An arginine on a helix of the bacterial transcriptional activator HlyU stood out at this site, ringed by acidic, basic and hydrophobic side chains of the starting antibody Fv. All structures and binding effects described here were predicted, not measured.

Target sequence: MPYLKGAPMNLQEMEKNSAKAVVLLKAMANERRLQILCMLLDNELSVGELSSRLELSQSALSQHLAWLRRDGLVNTRKEAQTVFYTLSSTEVKAMIELLHRLYCQANQ

Starting design: VH: QVQLQQWGAGLLKPSETLSLTCAVYGGSLFARLLSWIRQPPGKGLEWIGEILLGVKPLYNPSLKSRVTMSVDTSKNQFSLKVSSVTAADTAVYFCARDMKNKRAMGVWGKGTTVTVSS VL: QSVLTQPPSASGTPGQRVSISCSGSSSNIGSNDVWWYQQLPGTAPKLLIFQNNERPSGVPDRFSGSKSGTSASLAISGLRSEDEADYYCAALDSSTYAIVFGTGTKVTVL

Here is the predicted structure of the unmutated complex.
């Protein structure tokens, strides 16, 4: 992609990329939603499993999950009457992995 | 390729605390479901519990009052304690870790034999 | 239900198909995925099937799983002597969020 490497990005592209980043950051800027995203990194968990581990009511958890679905950050799979969640966003995975590297390895 | 190495005291007296450790090589504990399973001699598998770093562990209800699991991120290890052991706790104990992106115990340790004297 | 029920044994001759049943309840198999584990004599269990019918890399396609209602089944087609082992089903139980194992089935190759 040599043209893209050398070409200046126009203002509309910068604003679009910033808007995408802000959506992601706003979804992550909540302790409970960040915990949900961390639990779903490389995992598939049901609503019941998430609520039991986070000590949240299922109604409170459902509101957070609705936010993450609206922003396209999670996917669902149904098995019978159980709904399972996974991460859909490679950007969220990358951010969680970066936070792990910065905060879990800072004690070195 | 992830490997699990486990160790701990193999012979206990009644009322003592069982303590086992599992080290993860070739992979991280971050965002992974970490489990302990036991198998009494000649019997089937019994799930003891699982832990995900930074959140409340889940335990087998029949064992919950006596079980504690923990993670040591600095050593890339996780551990099991079972208090107040009896002869019924005699078993081979296995540690396990999930498969990436699947909730399944895909990587297992080789087992540690624990005998509680009668 | 705190345990899944399996027949204690099953047998076949080389080349035959052997099926192992696994019976649970609405809170475990009826609501959640089924796993199957193979345990060769003197070894740790090995994951054989996940998500009812999916095989991890390295598991041959002669192993297959299925699920209907509150029951699941593992089938071994083209039975081989190396398949002689104990087989366990497992599922999450939604009433406790504990994983429950089946009672185990010893497969003997005659």
């Amino acid at each position: 992609m040599p043209y893209l490497k050398g070409a200046p990005m126009n203002l509309q592209e910068m604003e679009k990329n910033s808007a995408k980043a802000v959506v992601l950051l706003k979804a992550m800027a909540n302790e409970r939603r960040l915990q949900i995203l961390c639990m779903l990194l490389d995992n598939e968990l049901s609503v019941g499993e998430l609520s039991s581990r986070l000590e949240l009511s299922q109604s409170a958890l459902s509101q957070h999950l609705a936010w993450l679905r609206r922003d396209g950050l999670v996917n669902t799979r149904k098995e019978a009457q159980t709904v399972f969640y996974t991460l859909s966003s490679t950007e969220v995975k990358a951010m969680i992995e970066l936070l792990h590297r910065l905060y879990c390895q800072a004690n070195q | 390729q992830v490997q699990l190495q486990q160790w701990g005291a193999g012979l206990l007296k009644p009322s003592e605390t069982l303590s086992l450790t599992c080290a993860v090589y070739g992979g991280s504990l971050f965002a992974r479901l970490l489990s302990w399973i036991r198998q009494p001699p000649g019997k089937g598998l019994e799930w003891i519990g699982e832990i995900l770093l930074g959140v409340k562990p889940l335990y087998n209800p029949s064992l919950k009052s006596r079980v504690t699991m923990s993670v040591d991120t600095s050593k890339n290890q996780f551990s099991l304690k079972v208090s107040s052991v009896t002869a019924a706790d005699t078993a081979v104990y296995f540690c396990a870790r999930d498969m990436k992106n699947k909730r399944a115990m895909g990587v297992w340790g080789k087992g540690t034999t624990v005998t509680v004297s009668s | 239900q705190s345990v899944l029920t399996q027949p204690p044994s099953a047998s076949g001759t080389p080349g035959q198909r052997v099926s192992i049943s696994c019976s649970g309840s609405s809170s475990n198999i009826g609501s959640n995925d089924v796993w199957w584990y193979q345990q060769l004599p003197g070894t740790a269990p090995k994951l054989l099937i996940f998500q009812n019918n999916e095989r991890p890399s390295g598991v041959p396609d002669r192993f297959s799983g299925s699920k209907s209602g509150t029951s699941a089944s593992l089938a071994i087609s083209g039975l081989r002597s190396e398949d002689e082992a104990d087989y366990y089903c497992a599922a999450l139980d939604s009433s406790t969020y504990a994983i429950v194992f089946g009672t185990g089935t010893k497969v003997t190759v005659l």

That arginine was target R53. Binder residues are marked HC (heavy chain) or LC (light chain), and numbering is sequential along each chain shown, not by an antibody scheme. Each trial edited the best design so far and was compared with it.

## Trial 1: LC Y97A

The predicted effect of LC Y97A on binding was unfavorable. This CDR-L3 tyrosine had rested against G48, E49 and S52 on a target helix. The alanine variant could not be placed reliably, but a methyl group was probably too small to cover that surface. The edit was dropped.

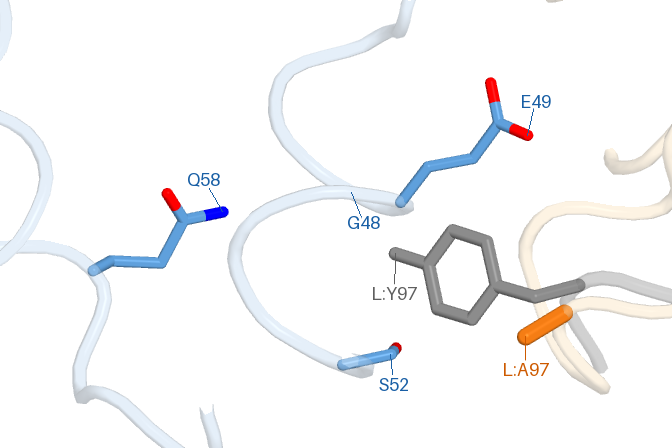
LC Y97A near target G48, E49 and S52, with the old side chain in gray, the new one in orange and target residues in blue. Throughout, dashed lines are the polar contacts of just the one model drawn; the text goes by what most predictions agree on, which may be fewer bonds.

## Trial 2: HC N101Y

HC N101Y, in CDR-H3, brought a loss in modelled complex formation and was discarded. The asparagine had shared a backbone-to-backbone hydrogen bond with target D42. Tyrosine has the same backbone groups, so its bulk may have disturbed the loop, although the variant's pose was too uncertain to tell.

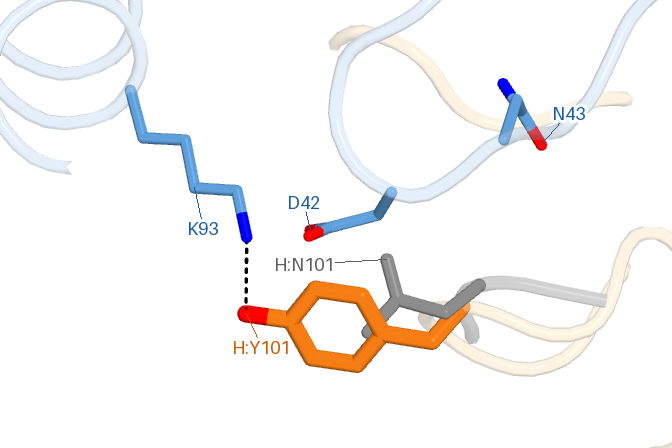
HC N101Y with target D42, N43 and K93.

## Trial 3: LC S31G

After LC S31G, the computed affinity was lower. The backbone of this CDR-L1 serine had hydrogen-bonded to target T82, and no dependable pose emerged with glycine. Added flexibility may have loosened the loop that presented this bond. Serine stayed.

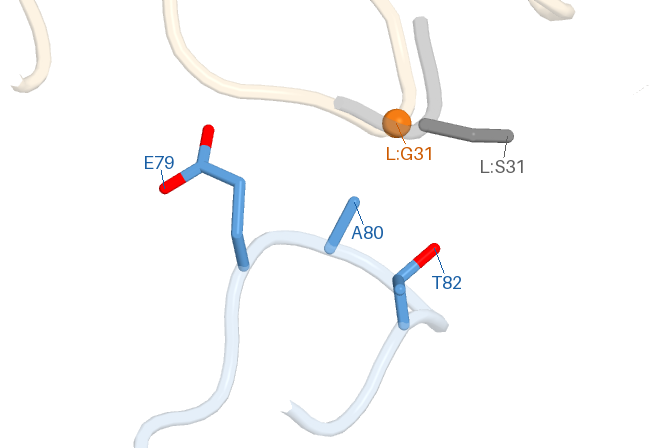
LC S31G with target E79, A80 and T82.

## Trial 4: HC E50A

Modelling HC E50A suggested poorer binding. The CDR-H2 glutamate had formed a salt bridge with target R53 while lying close to the like charge of target E49. The new contacts were uncertain, but losing the bridge seemingly outweighed any relief from repulsion. The edit was not kept.

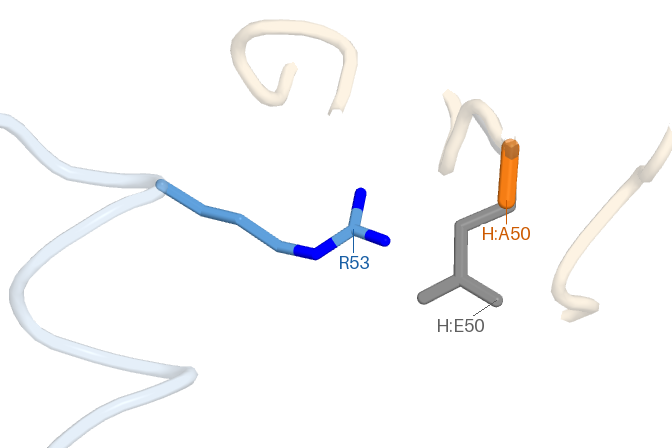
HC E50A, laid onto the earlier design's pose, with target R53.

## Trial 5: LC Y97S

With LC Y97S, the complex was expected to form less readily, so tyrosine remained. The ring that had covered target G48, E49 and S52 was gone, and the binder's placement became unclear. As with alanine, a small side chain appeared insufficient, even with a hydroxyl.

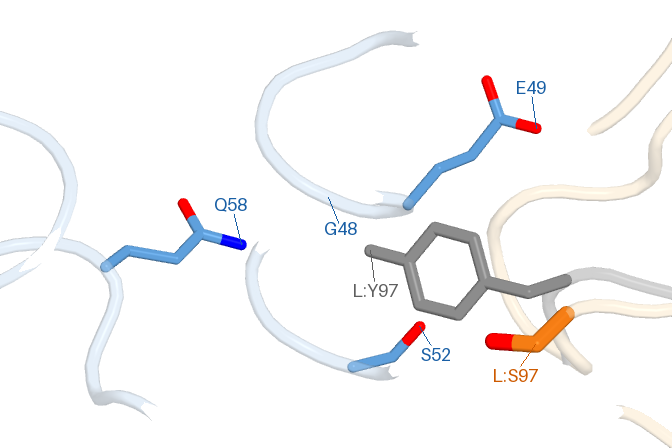
LC Y97S, laid onto the earlier design's pose, with target G48, E49 and S52.

## Trial 6: HC K102E

HC K102E came out as unfavorable for predicted binding and was set aside. This CDR-H3 lysine had only grazed target D42, and the variant gave no trustworthy pose, so contacts explained little. A negative charge may have been unwelcome near acidic target residues such as D42 and E44.

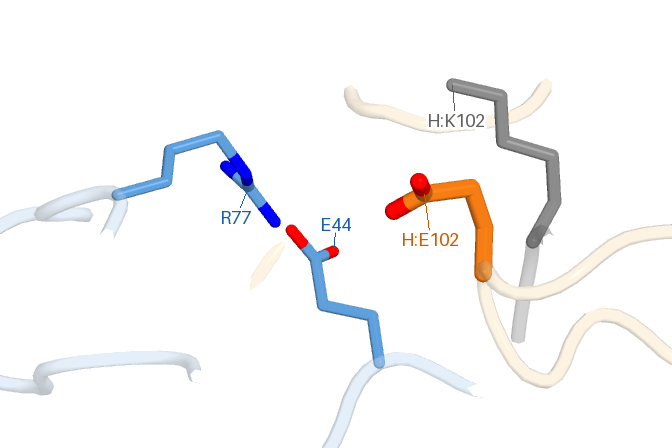
HC K102E, laid onto the earlier design's pose, with target E44 and R77.

## Trial 7: HC K100H

The computed consequence of HC K100H was a loss of binding. The lysine, also in CDR-H3, had leaned on target D42, while the histidine's contacts could not be established. Being shorter and mostly neutral, histidine was plausibly a poorer neighbor for an aspartate. Lysine was retained.

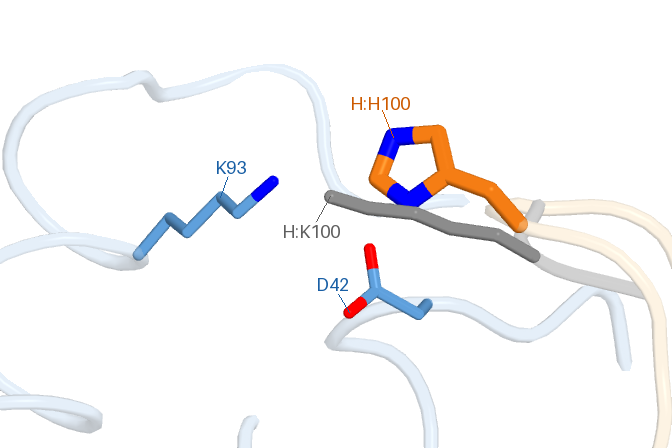
HC K100H with target D42 and K93.

## Trial 8: LC Y97R

After LC Y97R, the predicted affinity was about the same. Where tyrosine had covered target G48, E49 and S52, arginine lay along S52 and E55, hydrogen-bonding to the backbone of the former and forming a salt bridge with the latter.

The pose also shifted. HC V55 moved from target R53 to L54, HC K102 gained a backbone hydrogen bond to target N43, and HC E50 was no longer near target E49. HC R103 traded its salt bridge with target E49 for a hydrogen bond to the backbone of target M39. Gains and losses apparently cancelled, and the edit was not adopted.

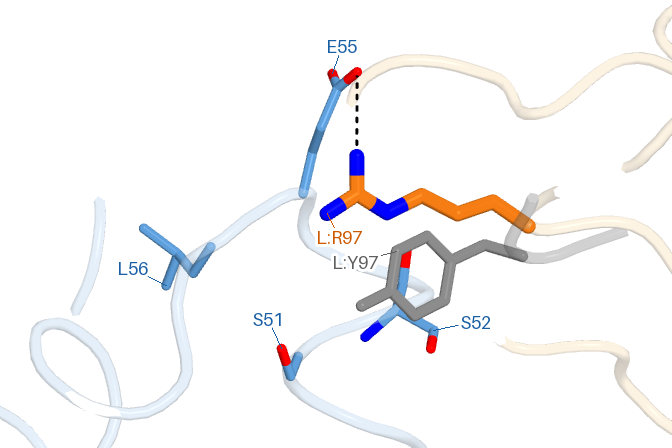
LC Y97R, with the old binder laid onto the new pose, near target S52, E55 and L56.

## Trial 9: HC E50G

The prediction for HC E50G pointed to poorer binding. Glycine removed the carboxylate that had paired with target R53, and the resulting pose was unreliable. Together with the alanine result, this suggested that the salt bridge mattered. Glutamate stayed.

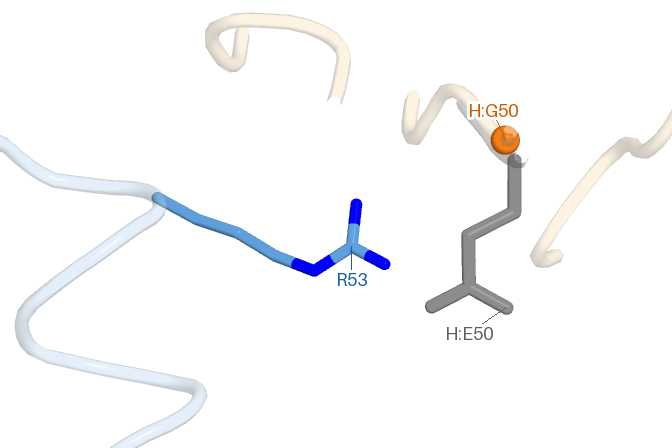
HC E50G with target R53.

## Trial 10: HC V55Q

With HC V55Q, the complex was expected to form about as readily as before. The CDR-H2 valine had touched target M39 and R53, whereas glutamine touched only M39. The contact with R53 therefore seemed dispensable at this position. The starting design remained the best design so far.

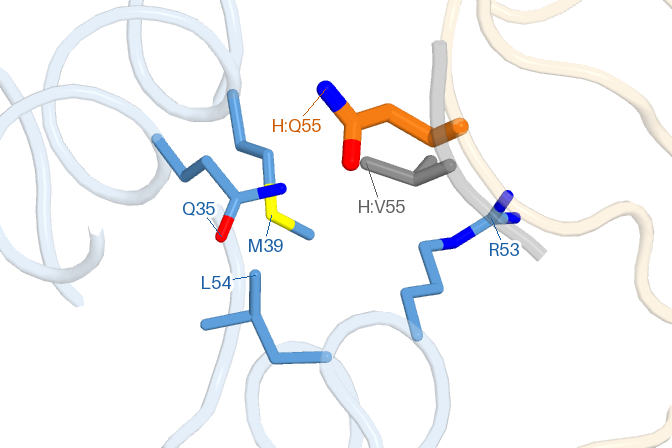
HC V55Q with target M39, R53 and L54.

## Trial 11: LC Y97L

The predicted effect of LC Y97L was favorable, and the edit was carried forward. Leucine kept tyrosine's contact with target G48 but not those with E49 and S52. Elsewhere, HC K56 gained a backbone-to-backbone hydrogen bond with target R53. Glycine leaves a helix surface exposed, and leucine may have been long enough to cover it, unlike alanine or serine, while letting the binder settle better than tyrosine did.

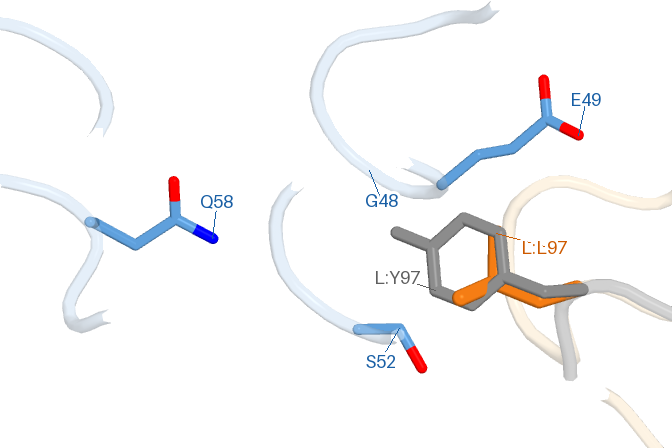
LC Y97L with target G48, E49 and S52.

## Trial 12: HC F30S

HC F30S caused a large loss in modelled complex formation and was rejected. The CDR-H1 phenylalanine had nestled against target L41 and H100, and the serine variant could not be positioned with confidence. A small polar group presumably could not replace the ring's hydrophobic packing.

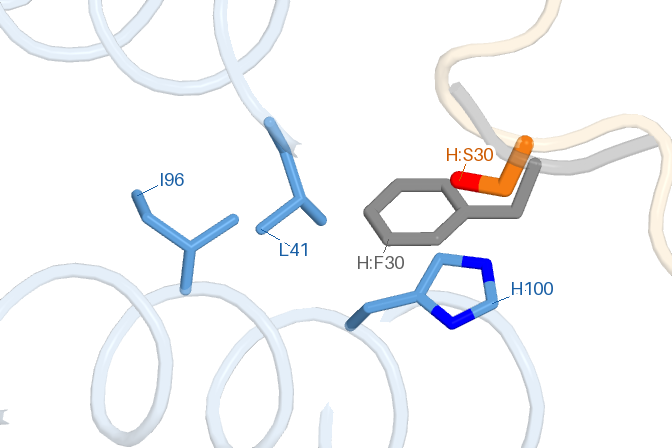
HC F30S, laid onto the earlier design's pose, with target L41, I96 and H100.

## Trial 13: HC A31S

After HC A31S, in CDR-H1, the computed affinity was higher. Serine preserved alanine's packing against target L41 and its backbone hydrogen bond to target N43. It also reached target D42, as did the neighboring HC R32. A small polar side chain may have suited this junction of helix and polar loop. The edit joined LC Y97L in the best design so far.

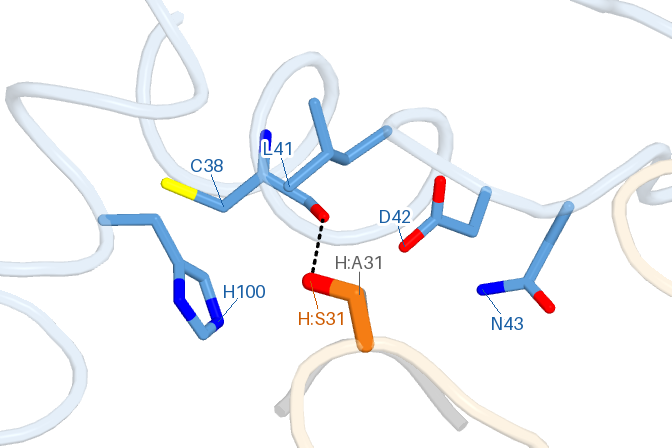
HC A31S with target C38, L41, D42 and N43.

## Trial 14: HC D98N

Modelling HC D98N suggested far better binding, and the edit was kept. The CDR-H3 aspartate had only brushed target D42 and N43. Asparagine hydrogen-bonded to the D42 backbone and to N43. The likely reason was that an amide of nearly the same shape supplied a donor and removed a negative charge beside an acidic loop.

Elsewhere, HC L33 gained packing against target L45, LC Q51 against target R77, and LC N52 hydrogen-bonded to target E79. HC K100 and HC N101 lost their packing against target D42, and the lysine also lost a salt bridge to it.

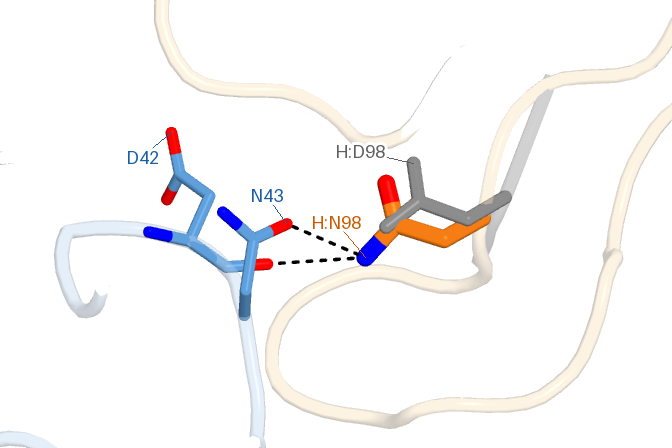
HC D98N with target D42 and N43.

## Trial 15: LC D33P

With LC D33P, the complex was expected to form less readily. The CDR-L1 aspartate had made a salt bridge with target R77, despite the nearby acids E44 and E79. Proline instead sat against target E79 and F84, and LC Q51 gained a hydrogen bond to target E44. These contacts apparently did not repay the lost bridge, and proline may also have strained the loop. Aspartate stayed.

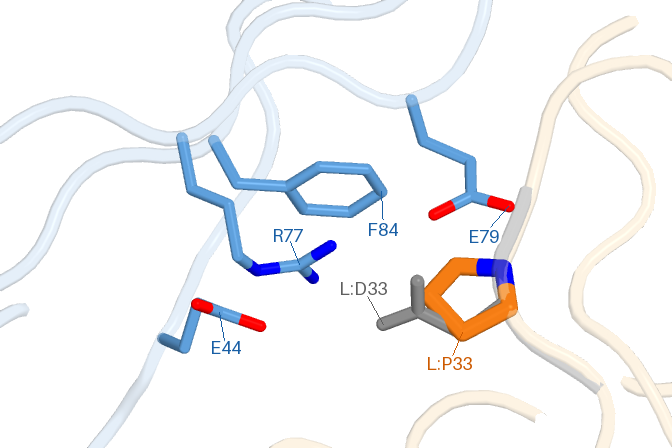
LC D33P with target E44, R77, E79 and F84.

## Trial 16: LC S31L

The predicted effect of LC S31L was roughly neutral, and the edit was not taken up. Leucine kept serine's backbone hydrogen bond to target T82 and added contact with target Q81. Given the loss with glycine, backbone shape seemed to matter more here than side-chain size.

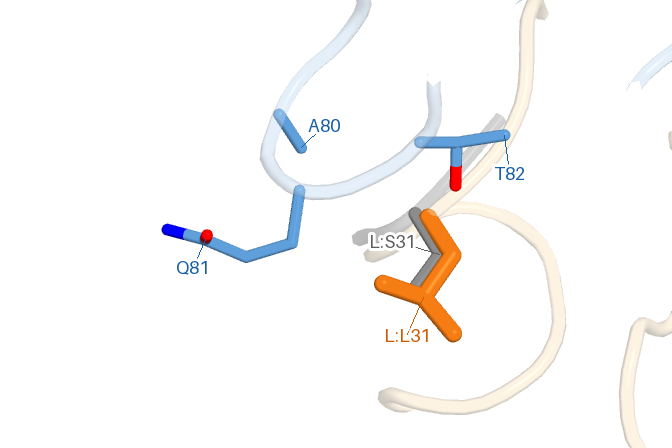
LC S31L with target A80, Q81 and T82.

## What the predictions favored

The best design overall combined LC Y97L, HC A31S and HC D98N. It was predicted to bind far better than the start, and its interface was modelled with confidence.

Final design: VH: QVQLQQWGAGLLKPSETLSLTCAVYGGSLFSRLLSWIRQPPGKGLEWIGEILLGVKPLYNPSLKSRVTMSVDTSKNQFSLKVSSVTAADTAVYFCARNMKNKRAMGVWGKGTTVTVSS VL: QSVLTQPPSASGTPGQRVSISCSGSSSNIGSNDVWWYQQLPGTAPKLLIFQNNERPSGVPDRFSGSKSGTSASLAISGLRSEDEADYYCAALDSSTLAIVFGTGTKVTVL

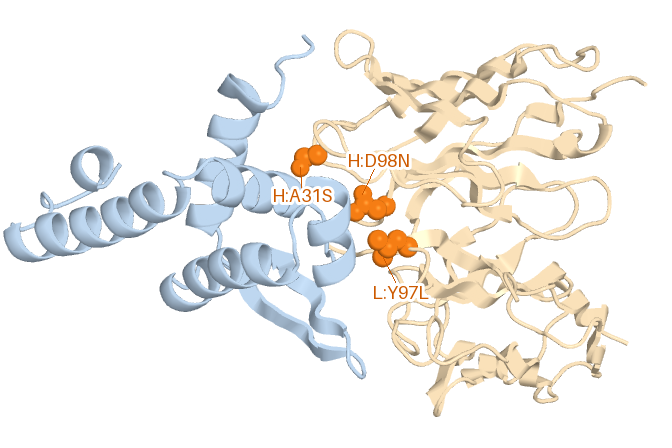
The whole final complex, with the target in pale blue, the binder in pale orange and the side chains that differ from the start as orange spheres.

At the target loop containing D42 and N43, the predictions favored compact, neutral hydrogen-bonding side chains: asparagine at HC 98 above all, and serine at HC 31, which in the final model also bonded to the backbone of target C38. Hydrophobic packing was best supplied by phenylalanine at HC 30, against target H100, and leucine at LC 97, against target G48. Target R53 and R77 were best matched by acids at HC 50 and LC 33, respectively, even with like charges nearby. HC 55 tolerated glutamine and LC 31 tolerated leucine.

The predictions argued against small side chains at LC 97, removal of either salt-bridging acid, glycine at LC 31, and histidine, tyrosine and glutamate at HC 100, 101 and 102, respectively. They argued most strongly against serine at HC 30 and against leaving aspartate at HC 98, beside target D42.